# Nanobody design against a bacterial toxin

The target was the toxin component of a bacterial toxin-antitoxin system.

Target sequence: MEIHWSDEKNDLLKQKFGFGFERIVIALSEGMLLDDRRHVNIERYAHQRQLVVEIEGYAFIVPYVETERGVFLKTFFPSRKAVRSREQEQTWQ

Starting nanobody, numbered sequentially along the chain: QVQLVESGGGLVQPGRSLRLSCAASGYTVSGSSMAWYRQAPGKQRELVASILSAGLKIYADSVKGRFTISRDNGKNTVYLQMNSLKPEDTAVYYCNVITRGYWGQGTQVTVSS

Predicted structure:
């Protein structure tokens, strides 16, 4: 099972944000997955899900779909909400 | 009422294997995002492996190629197969439901001569 994406979309994201989906993969390997949830509009987007991933203190929303061989990352964009749930659960302070 | 019960820890020599289990009750592991974390004394809790709702498996670089996460939906259980264990793998291992923040009690793994 693999993570994949459109190379064309990835190039556009790199131009826009200075990084592409590869940075999302790194964040996942670092344990920065905050949420894996259904799309809020399940009537229109029933087969889409969203990863919420923390990168340098900011949350990014990563819409994706399940494919036969893995997951296809569609895009990503920053969330306006602050990242808070992981620090509250870790009992470090 | 959700419970996660980790088991399978113990004392083993370097190079040996262990298999950890996380038995869930009150929560269905199929189609969910589950993870194994570990915490060594004096260190922060860190990701070891996760399995997403779609079944995608993700590993920390330090364990990639040695550890395998899996799930058995029939037993409502998530596993961590740990091969080629090193002293650096010594820690308490915790099972976690990412989307709900549920944690187990932990199981101790000690890798020592």
């Amino acid at each position: 099972m693999e993570i994949h994406w459109s190379d064309e979309k990835n190039d556009l994201l790199k131009q826009k944000f200075g990084f592409g989906f590869e940075r999302i993969v790194i964040a996942l390997s670092e344990g920065m997955l905050l949420d894996d949830r259904r799309h809020v509009n399940i009537e229109r987007y029933a087969h889409q899900r969203q990863l919420v991933v923390e990168i340098e203190g900011y949350a990014f929303i990563v819409p994706y779909v399940e494919t036969e061989r893995g997951v296809f990352l569609k895009t990503f964009f920053p969330s306006r909400k602050a990242v808070r749930s992981r620090e509250q659960e870790q009992t470090w302070q | 009422q959700v419970q996660l019960v980790e088991s399978g820890g113990g004392l083993v020599q370097p190079g040996r294997s262990l298999r950890l289990s996380c038995a869930a009750s009150g929560y269905t592991v199929s189609g969910s995002s589950m993870a194994w974390y570990r915490q060594a004394p004096g260190k922060q809790r860190e990701l070891v492996a996760s399995i997403l709702s779609a079944g995608l498996k993700i590993y920390a670089d330090s364990v990639k190629g040695r550890f395998t996460i899996s799930r058995d939906n029939g037993k409502n259980t998530v596993y961590l197969q740990m091969n080629s264990l090193k002293p650096e793998d010594t820690a308490v291992y915790y099972c976690n439901v990412i989307t709900r923040g549920y944690w187990g009690q932990g199981t101790q793994v000690t890798v020592s001569s």

All structures and effects on binding described here came from a model's predictions, not from measurements.

## CDR2 and the target's N-terminus

The mutation A54→G in the binder's CDR2 was predicted to weaken binding. A54 had rested against target E66, whereas glycine only grazed E66 and M1. Losing the methyl group and loosening the loop probably cost more than was gained by a new hydrogen bond from binder Y37 to the backbone of target G31. The starting design remained the baseline.

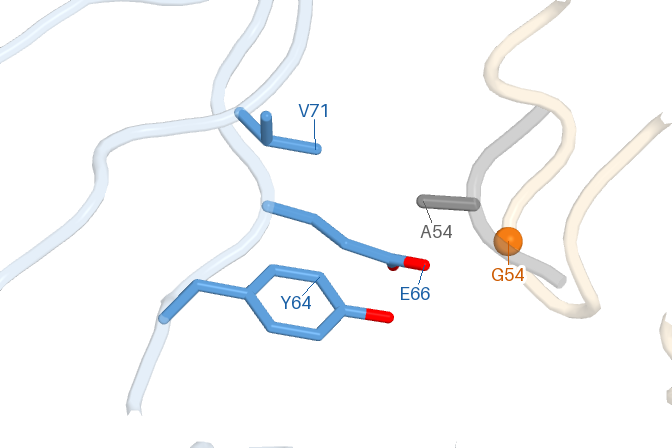
A54→G beside target Y64, E66 and V71, with the old side chain gray, the new one orange and target residues blue. Dashes in these pictures mark polar contacts in a single prediction; the description keeps to bonds found in a majority of the models.

With L56→I, also in CDR2, predicted affinity held about level. Leucine lay against target M1, E2, I3 and V71, and isoleucine kept these contacts while adding G70. This largely nonpolar patch seemed to accept either shape, and L56 stayed.

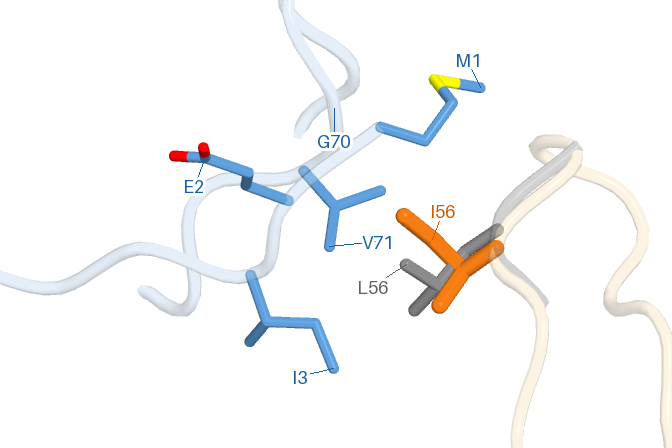
L56→I with target M1, E2, I3, G70 and V71.

Combining I58→L and Y59→L in CDR2 made the design far less likely to bind, by the model. I58 had leaned on L28 in a target helix, and Y59 had brushed target S29. The mutant could not be placed reliably, so no new contacts could be read and neither mutation could be singled out. Both were dropped.

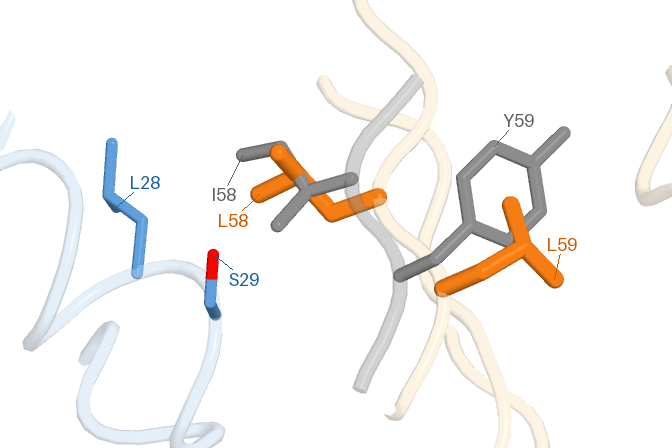
I58→L and Y59→L with target L28 and S29.

## CDR1 and CDR2 around target D36 and R49

G31→D in the binder's CDR1 was predicted to strengthen binding. Glycine had made no lasting contact, but D31 formed a hydrogen bond through its backbone to target R49. Binder S32 gained a hydrogen bond to the backbone of target D36, while binder L52 and I98 settled against target L51 and L34, respectively. Binder S53 lost its side-chain hydrogen bonds to D36 and R49. Since D31 bonded through its backbone, the benefit may have come from a reseated loop more than from charge pairing. This design became the baseline.

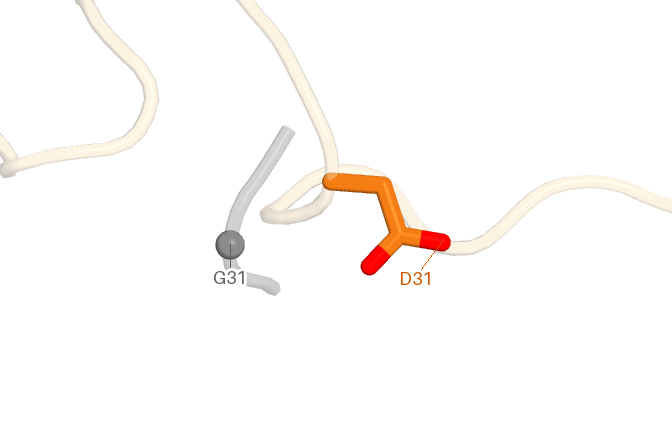
G31→D, with no target residue near enough to be drawn.

Predicted affinity fell sharply with A54→T and G55→L together. T54 reached target Y64 as well as E66, and L55 pressed on target M1, which glycine had only skimmed. Binder S53 regained its side-chain bonds, but the hydrogen bonds from binder D31 to target R49 and from binder T99 to target D35 disappeared, as did the contact of binder L56 with target E2. Added bulk in this CDR2 turn may have shifted the binder, and the pair was rejected.

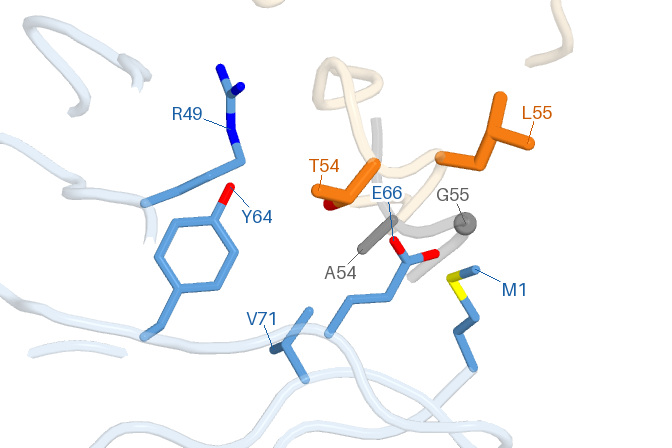
A54→T and G55→L with target M1, R49, Y64, E66 and V71.

The pair S32→K in CDR1 and L52→W in CDR2 was predicted to weaken binding greatly. Lysine gave up the serine's hydrogen bond to the target D36 backbone and found no stable partner. Tryptophan spread beyond target L51 to L28, L33, Y64 and V71. Binder S53 gained a bond to target R49, but binder D31 and T99 lost their hydrogen bonds. The wider hydrophobic contact apparently did not offset the lost polar ones, though the two mutations' effects could not be separated. The baseline stood.

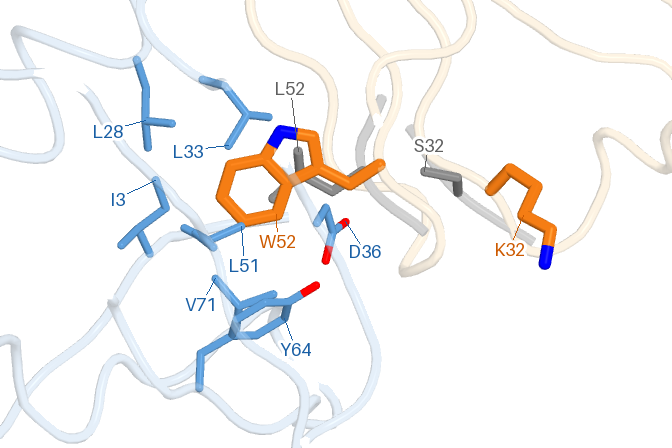
L52→W and S32→K with target I3, L28, L33, D36, L51, Y64 and V71.

S33→A in CDR1 raised predicted affinity. Serine had donated a hydrogen bond to target D36, whereas alanine only lightly touched D36 and target L33. The contacts alone did not explain the gain, although a hydroxyl in a tight space can cost more to strip of water than its hydrogen bond repays. A33 joined D31 in the baseline.

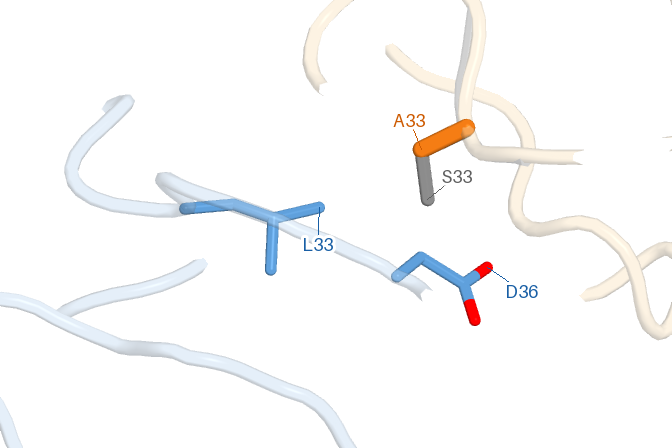
S33→A with target L33 and D36, the old binder laid onto the new pose.

Predicted affinity was lower when D31→G was combined with A54→S. Binder G31 lost the backbone bond to target R49, and binder L52 lost touch with target L51, while S54 lay against target E66 as alanine had. This roughly reversed what G31→D had brought, but the serine may also have contributed. Neither mutation was kept.

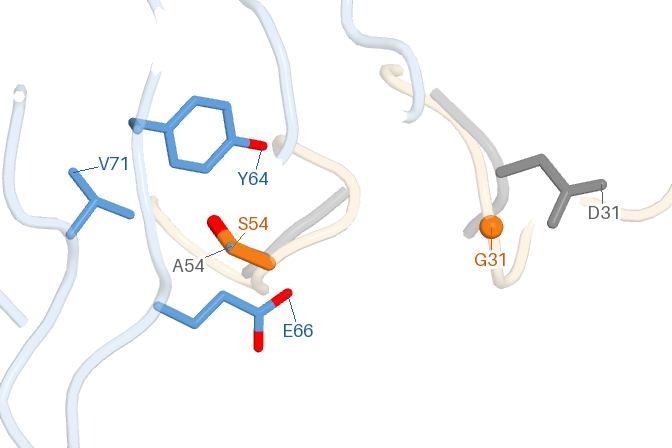
A54→S and D31→G with target Y64, E66 and V71.

## Binder positions 56 to 58 and CDR3

On its own, I58→L caused a steep drop in predicted affinity. Isoleucine had contacted target L28 and S29, whereas leucine retained only L28. The two residues are equally large, so the β-branched shape probably mattered, either for fitting the target helix or for supporting the binder's own strand. This mutation could also have accounted for the earlier result with Y59→L. I58 stayed.

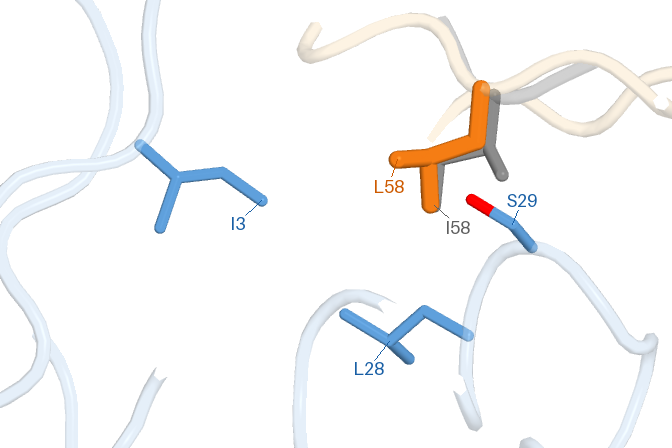
I58→L with target I3, L28 and S29.

G101→N in CDR3 left predicted affinity essentially unchanged. Glycine had no regular partner, and asparagine made only glancing contact with target E89, so the baseline kept glycine.

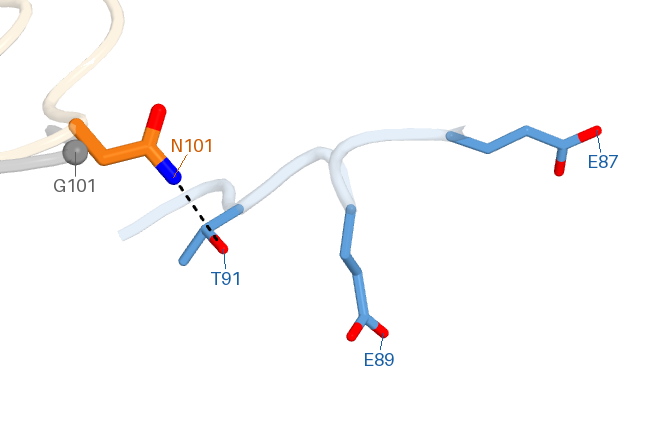
G101→N with target E87, E89 and T91.

With G101→S, the design was about as likely to bind as the baseline, by the model. Neither residue engaged the target consistently, which suggested a position at the margin of the interface. Serine was not adopted.

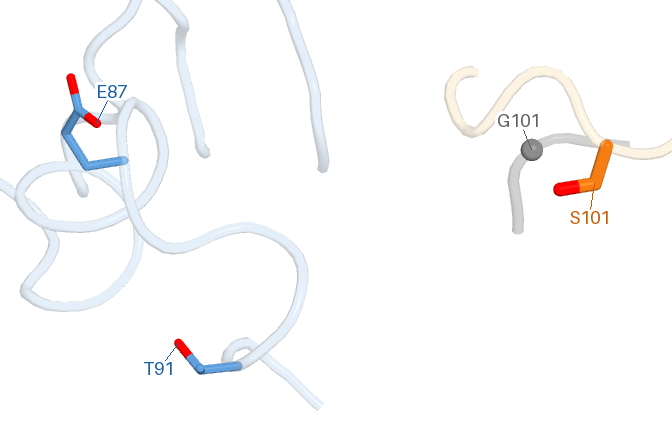
G101→S with target E87 and T91.

L56→I, now on the baseline carrying D31 and A33, made little difference to predicted affinity. Isoleucine covered the same target residues as leucine, M1, E2, I3 and V71, although binder L52 slipped away from target L51. Leucine was retained.

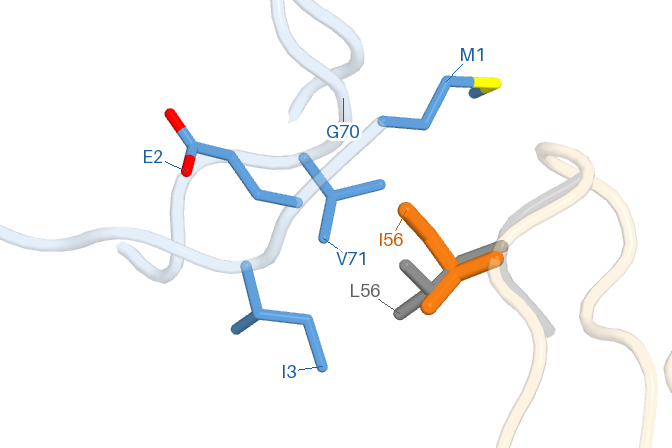
L56→I with target M1, E2, I3, G70 and V71.

Predicted affinity rose with K57→P in CDR2 and I98→V in CDR3. Neither lysine nor proline at binder position 57 held a contact with the target, and valine lay against target L33 and L34 just as isoleucine had. Proline may have stiffened CDR2, or the smaller valine may have fitted more comfortably, but the contacts did not decide between these ideas. Both mutations entered the baseline.

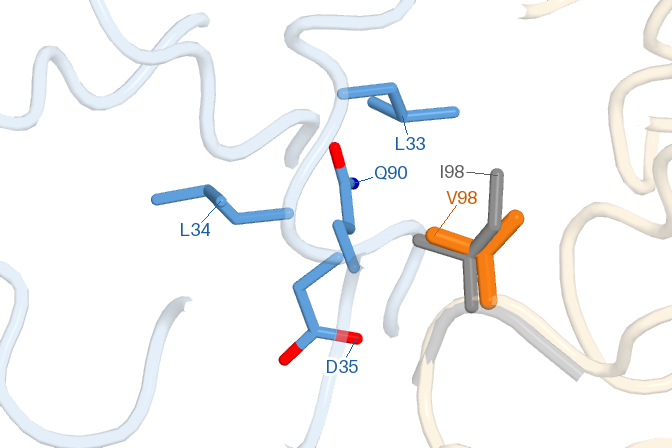
I98→V with target L33, L34, D35 and Q90.

## The target surface around D35, D36 and R49

D31→E had no clear effect on predicted affinity. Glutamate preserved the backbone hydrogen bond to target R49, as expected for a contact that did not use the side chain. D31 remained.

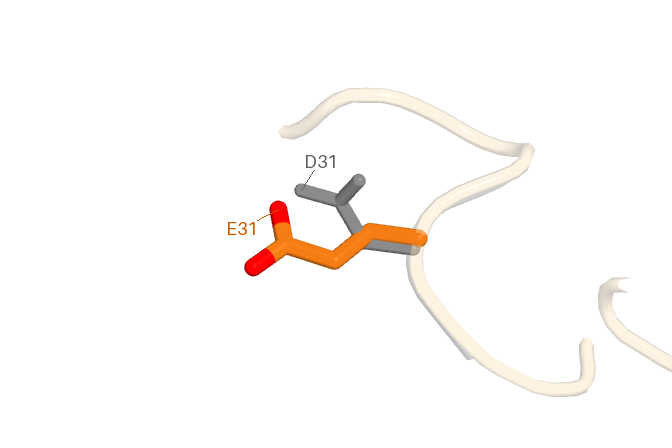
D31→E, with no target residue within drawing range.

G101→N on this baseline was predicted neither to strengthen nor to weaken binding appreciably. Like glycine, asparagine formed no persistent contact with the target, and it was set aside.

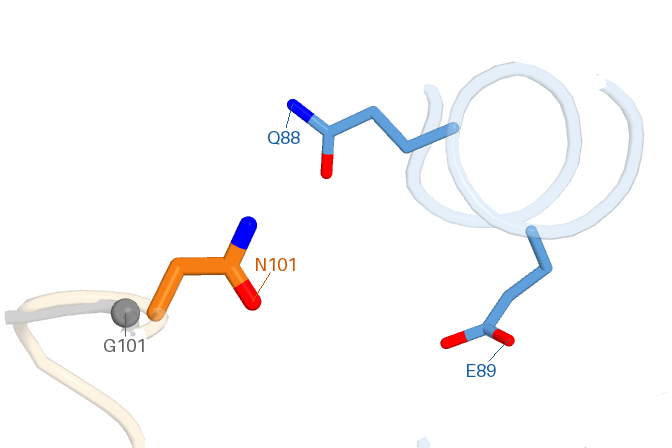
G101→N with target Q88 and E89.

A33→L made predicted affinity much lower. Where alanine had just brushed target L33 and D36, leucine pressed against both and against D35. Binder D31 gained a salt bridge to target R38 but lost its backbone bond to R49. Binder S32 lost its bond to the target D36 backbone, and binder S53 traded packing against R49 for a hydrogen bond. Leucine was probably too large for the space and displaced CDR1, so alanine stayed.

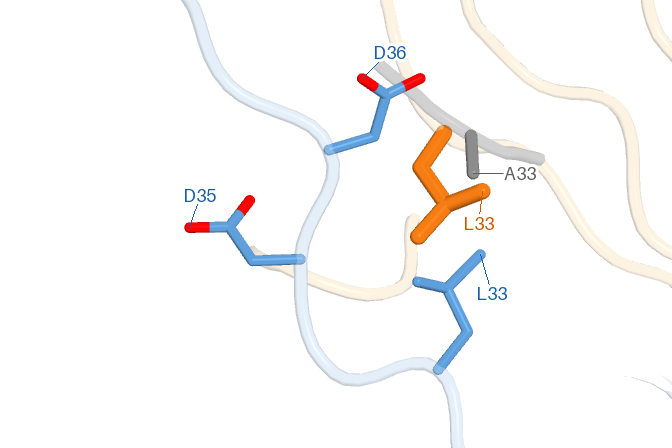
A33→L with target L33, D35 and D36.

After T99→S in CDR3, predicted affinity was about the same. Serine still lay against target D35 but lacked the threonine's hydrogen bond to it, suggesting that this bond contributed little by itself. The baseline kept T99.

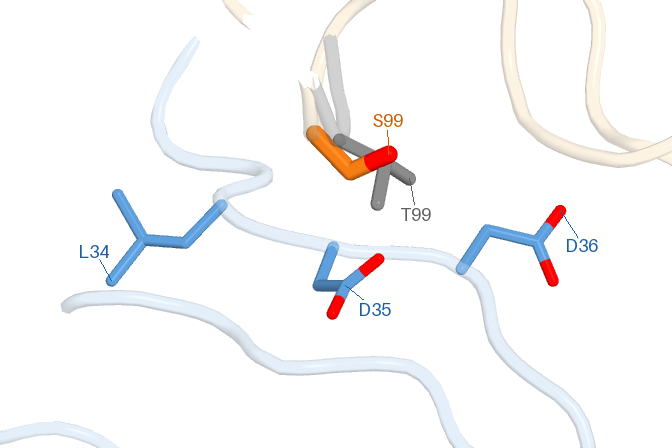
T99→S with target L34, D35 and D36.

S53→A in CDR2 scarcely moved predicted affinity. Alanine maintained both the backbone hydrogen bond to target D36 and the contact with target R49, so the hydroxyl appeared dispensable. The mutation was not carried forward.

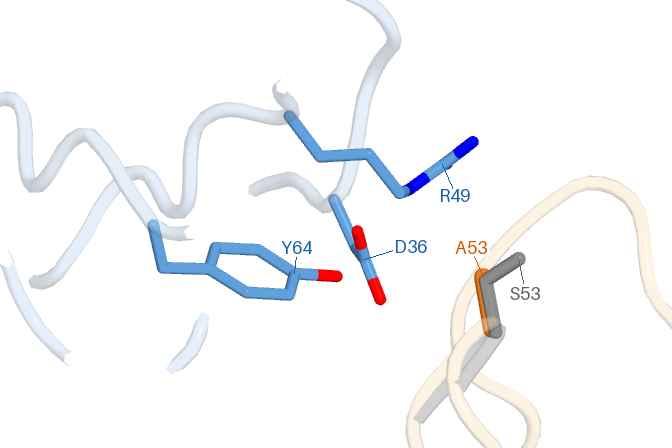
S53→A with target D36, R49 and Y64.

S53→R made the design less likely to bind, by the model. Arginine kept the serine's contacts and added a salt bridge to target E66, but it also brought a positive charge close to target R49. Repulsion, perhaps with crowding, probably outweighed the new ion pair, and S53 stayed.

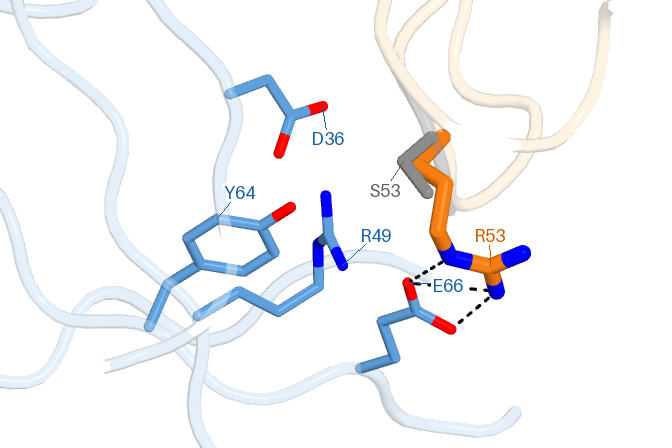
S53→R with target D36, R49, Y64 and E66.

## The whole complex

The best design carried G31→D, S33→A, K57→P and I98→V. Its predicted affinity was far higher than that of the starting nanobody, and its interface was modelled with confidence.

Final sequence: QVQLVESGGGLVQPGRSLRLSCAASGYTVSDSAMAWYRQAPGKQRELVASILSAGLPIYADSVKGRFTISRDNGKNTVYLQMNSLKPEDTAVYYCNVVTRGYWGQGTQVTVSS

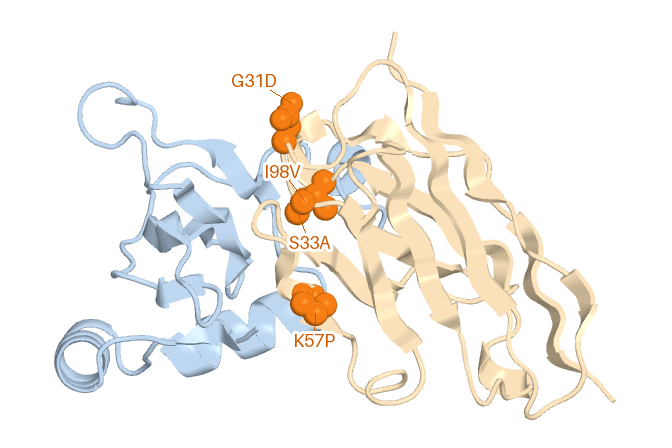
The final complex, with the target pale blue, the binder pale orange and side chains that differ from the start as orange spheres.

## What this target wants from a binder

The predictions favored a polar core of hydrogen bonds involving backbone atoms: binder D31 to target R49, and binder S32 and S53 to target D36. Position 31 accepted aspartate or glutamate and fared worse as glycine. Small side chains suited the positions nearby, with alanine preferred at 33, serine or alanine at 53, and alanine at 54 against target E66.

Around this core, the predictions favored aliphatic side chains. Binder L52 met target L51, leucine or isoleucine at 56 covered the target's N-terminus and V71, and position 58 needed isoleucine over leucine against target L28. Framework L47 lay against target S29 and G31. Binder V98 contacted target L33 and L34, though its benefit was seen only together with P57. Threonine or serine served at 99 beside target D35, and position 101 was indifferent among the residues tried.

The predictions argued against bulk at binder position 33, glycine at 54 and a positive charge at 53 beside target R49. They also disfavored the paired enlargements at 32 and 52 and at 54 and 55. Designs that added contacts while disrupting the CDR1 hydrogen bonds were consistently predicted to bind much more weakly.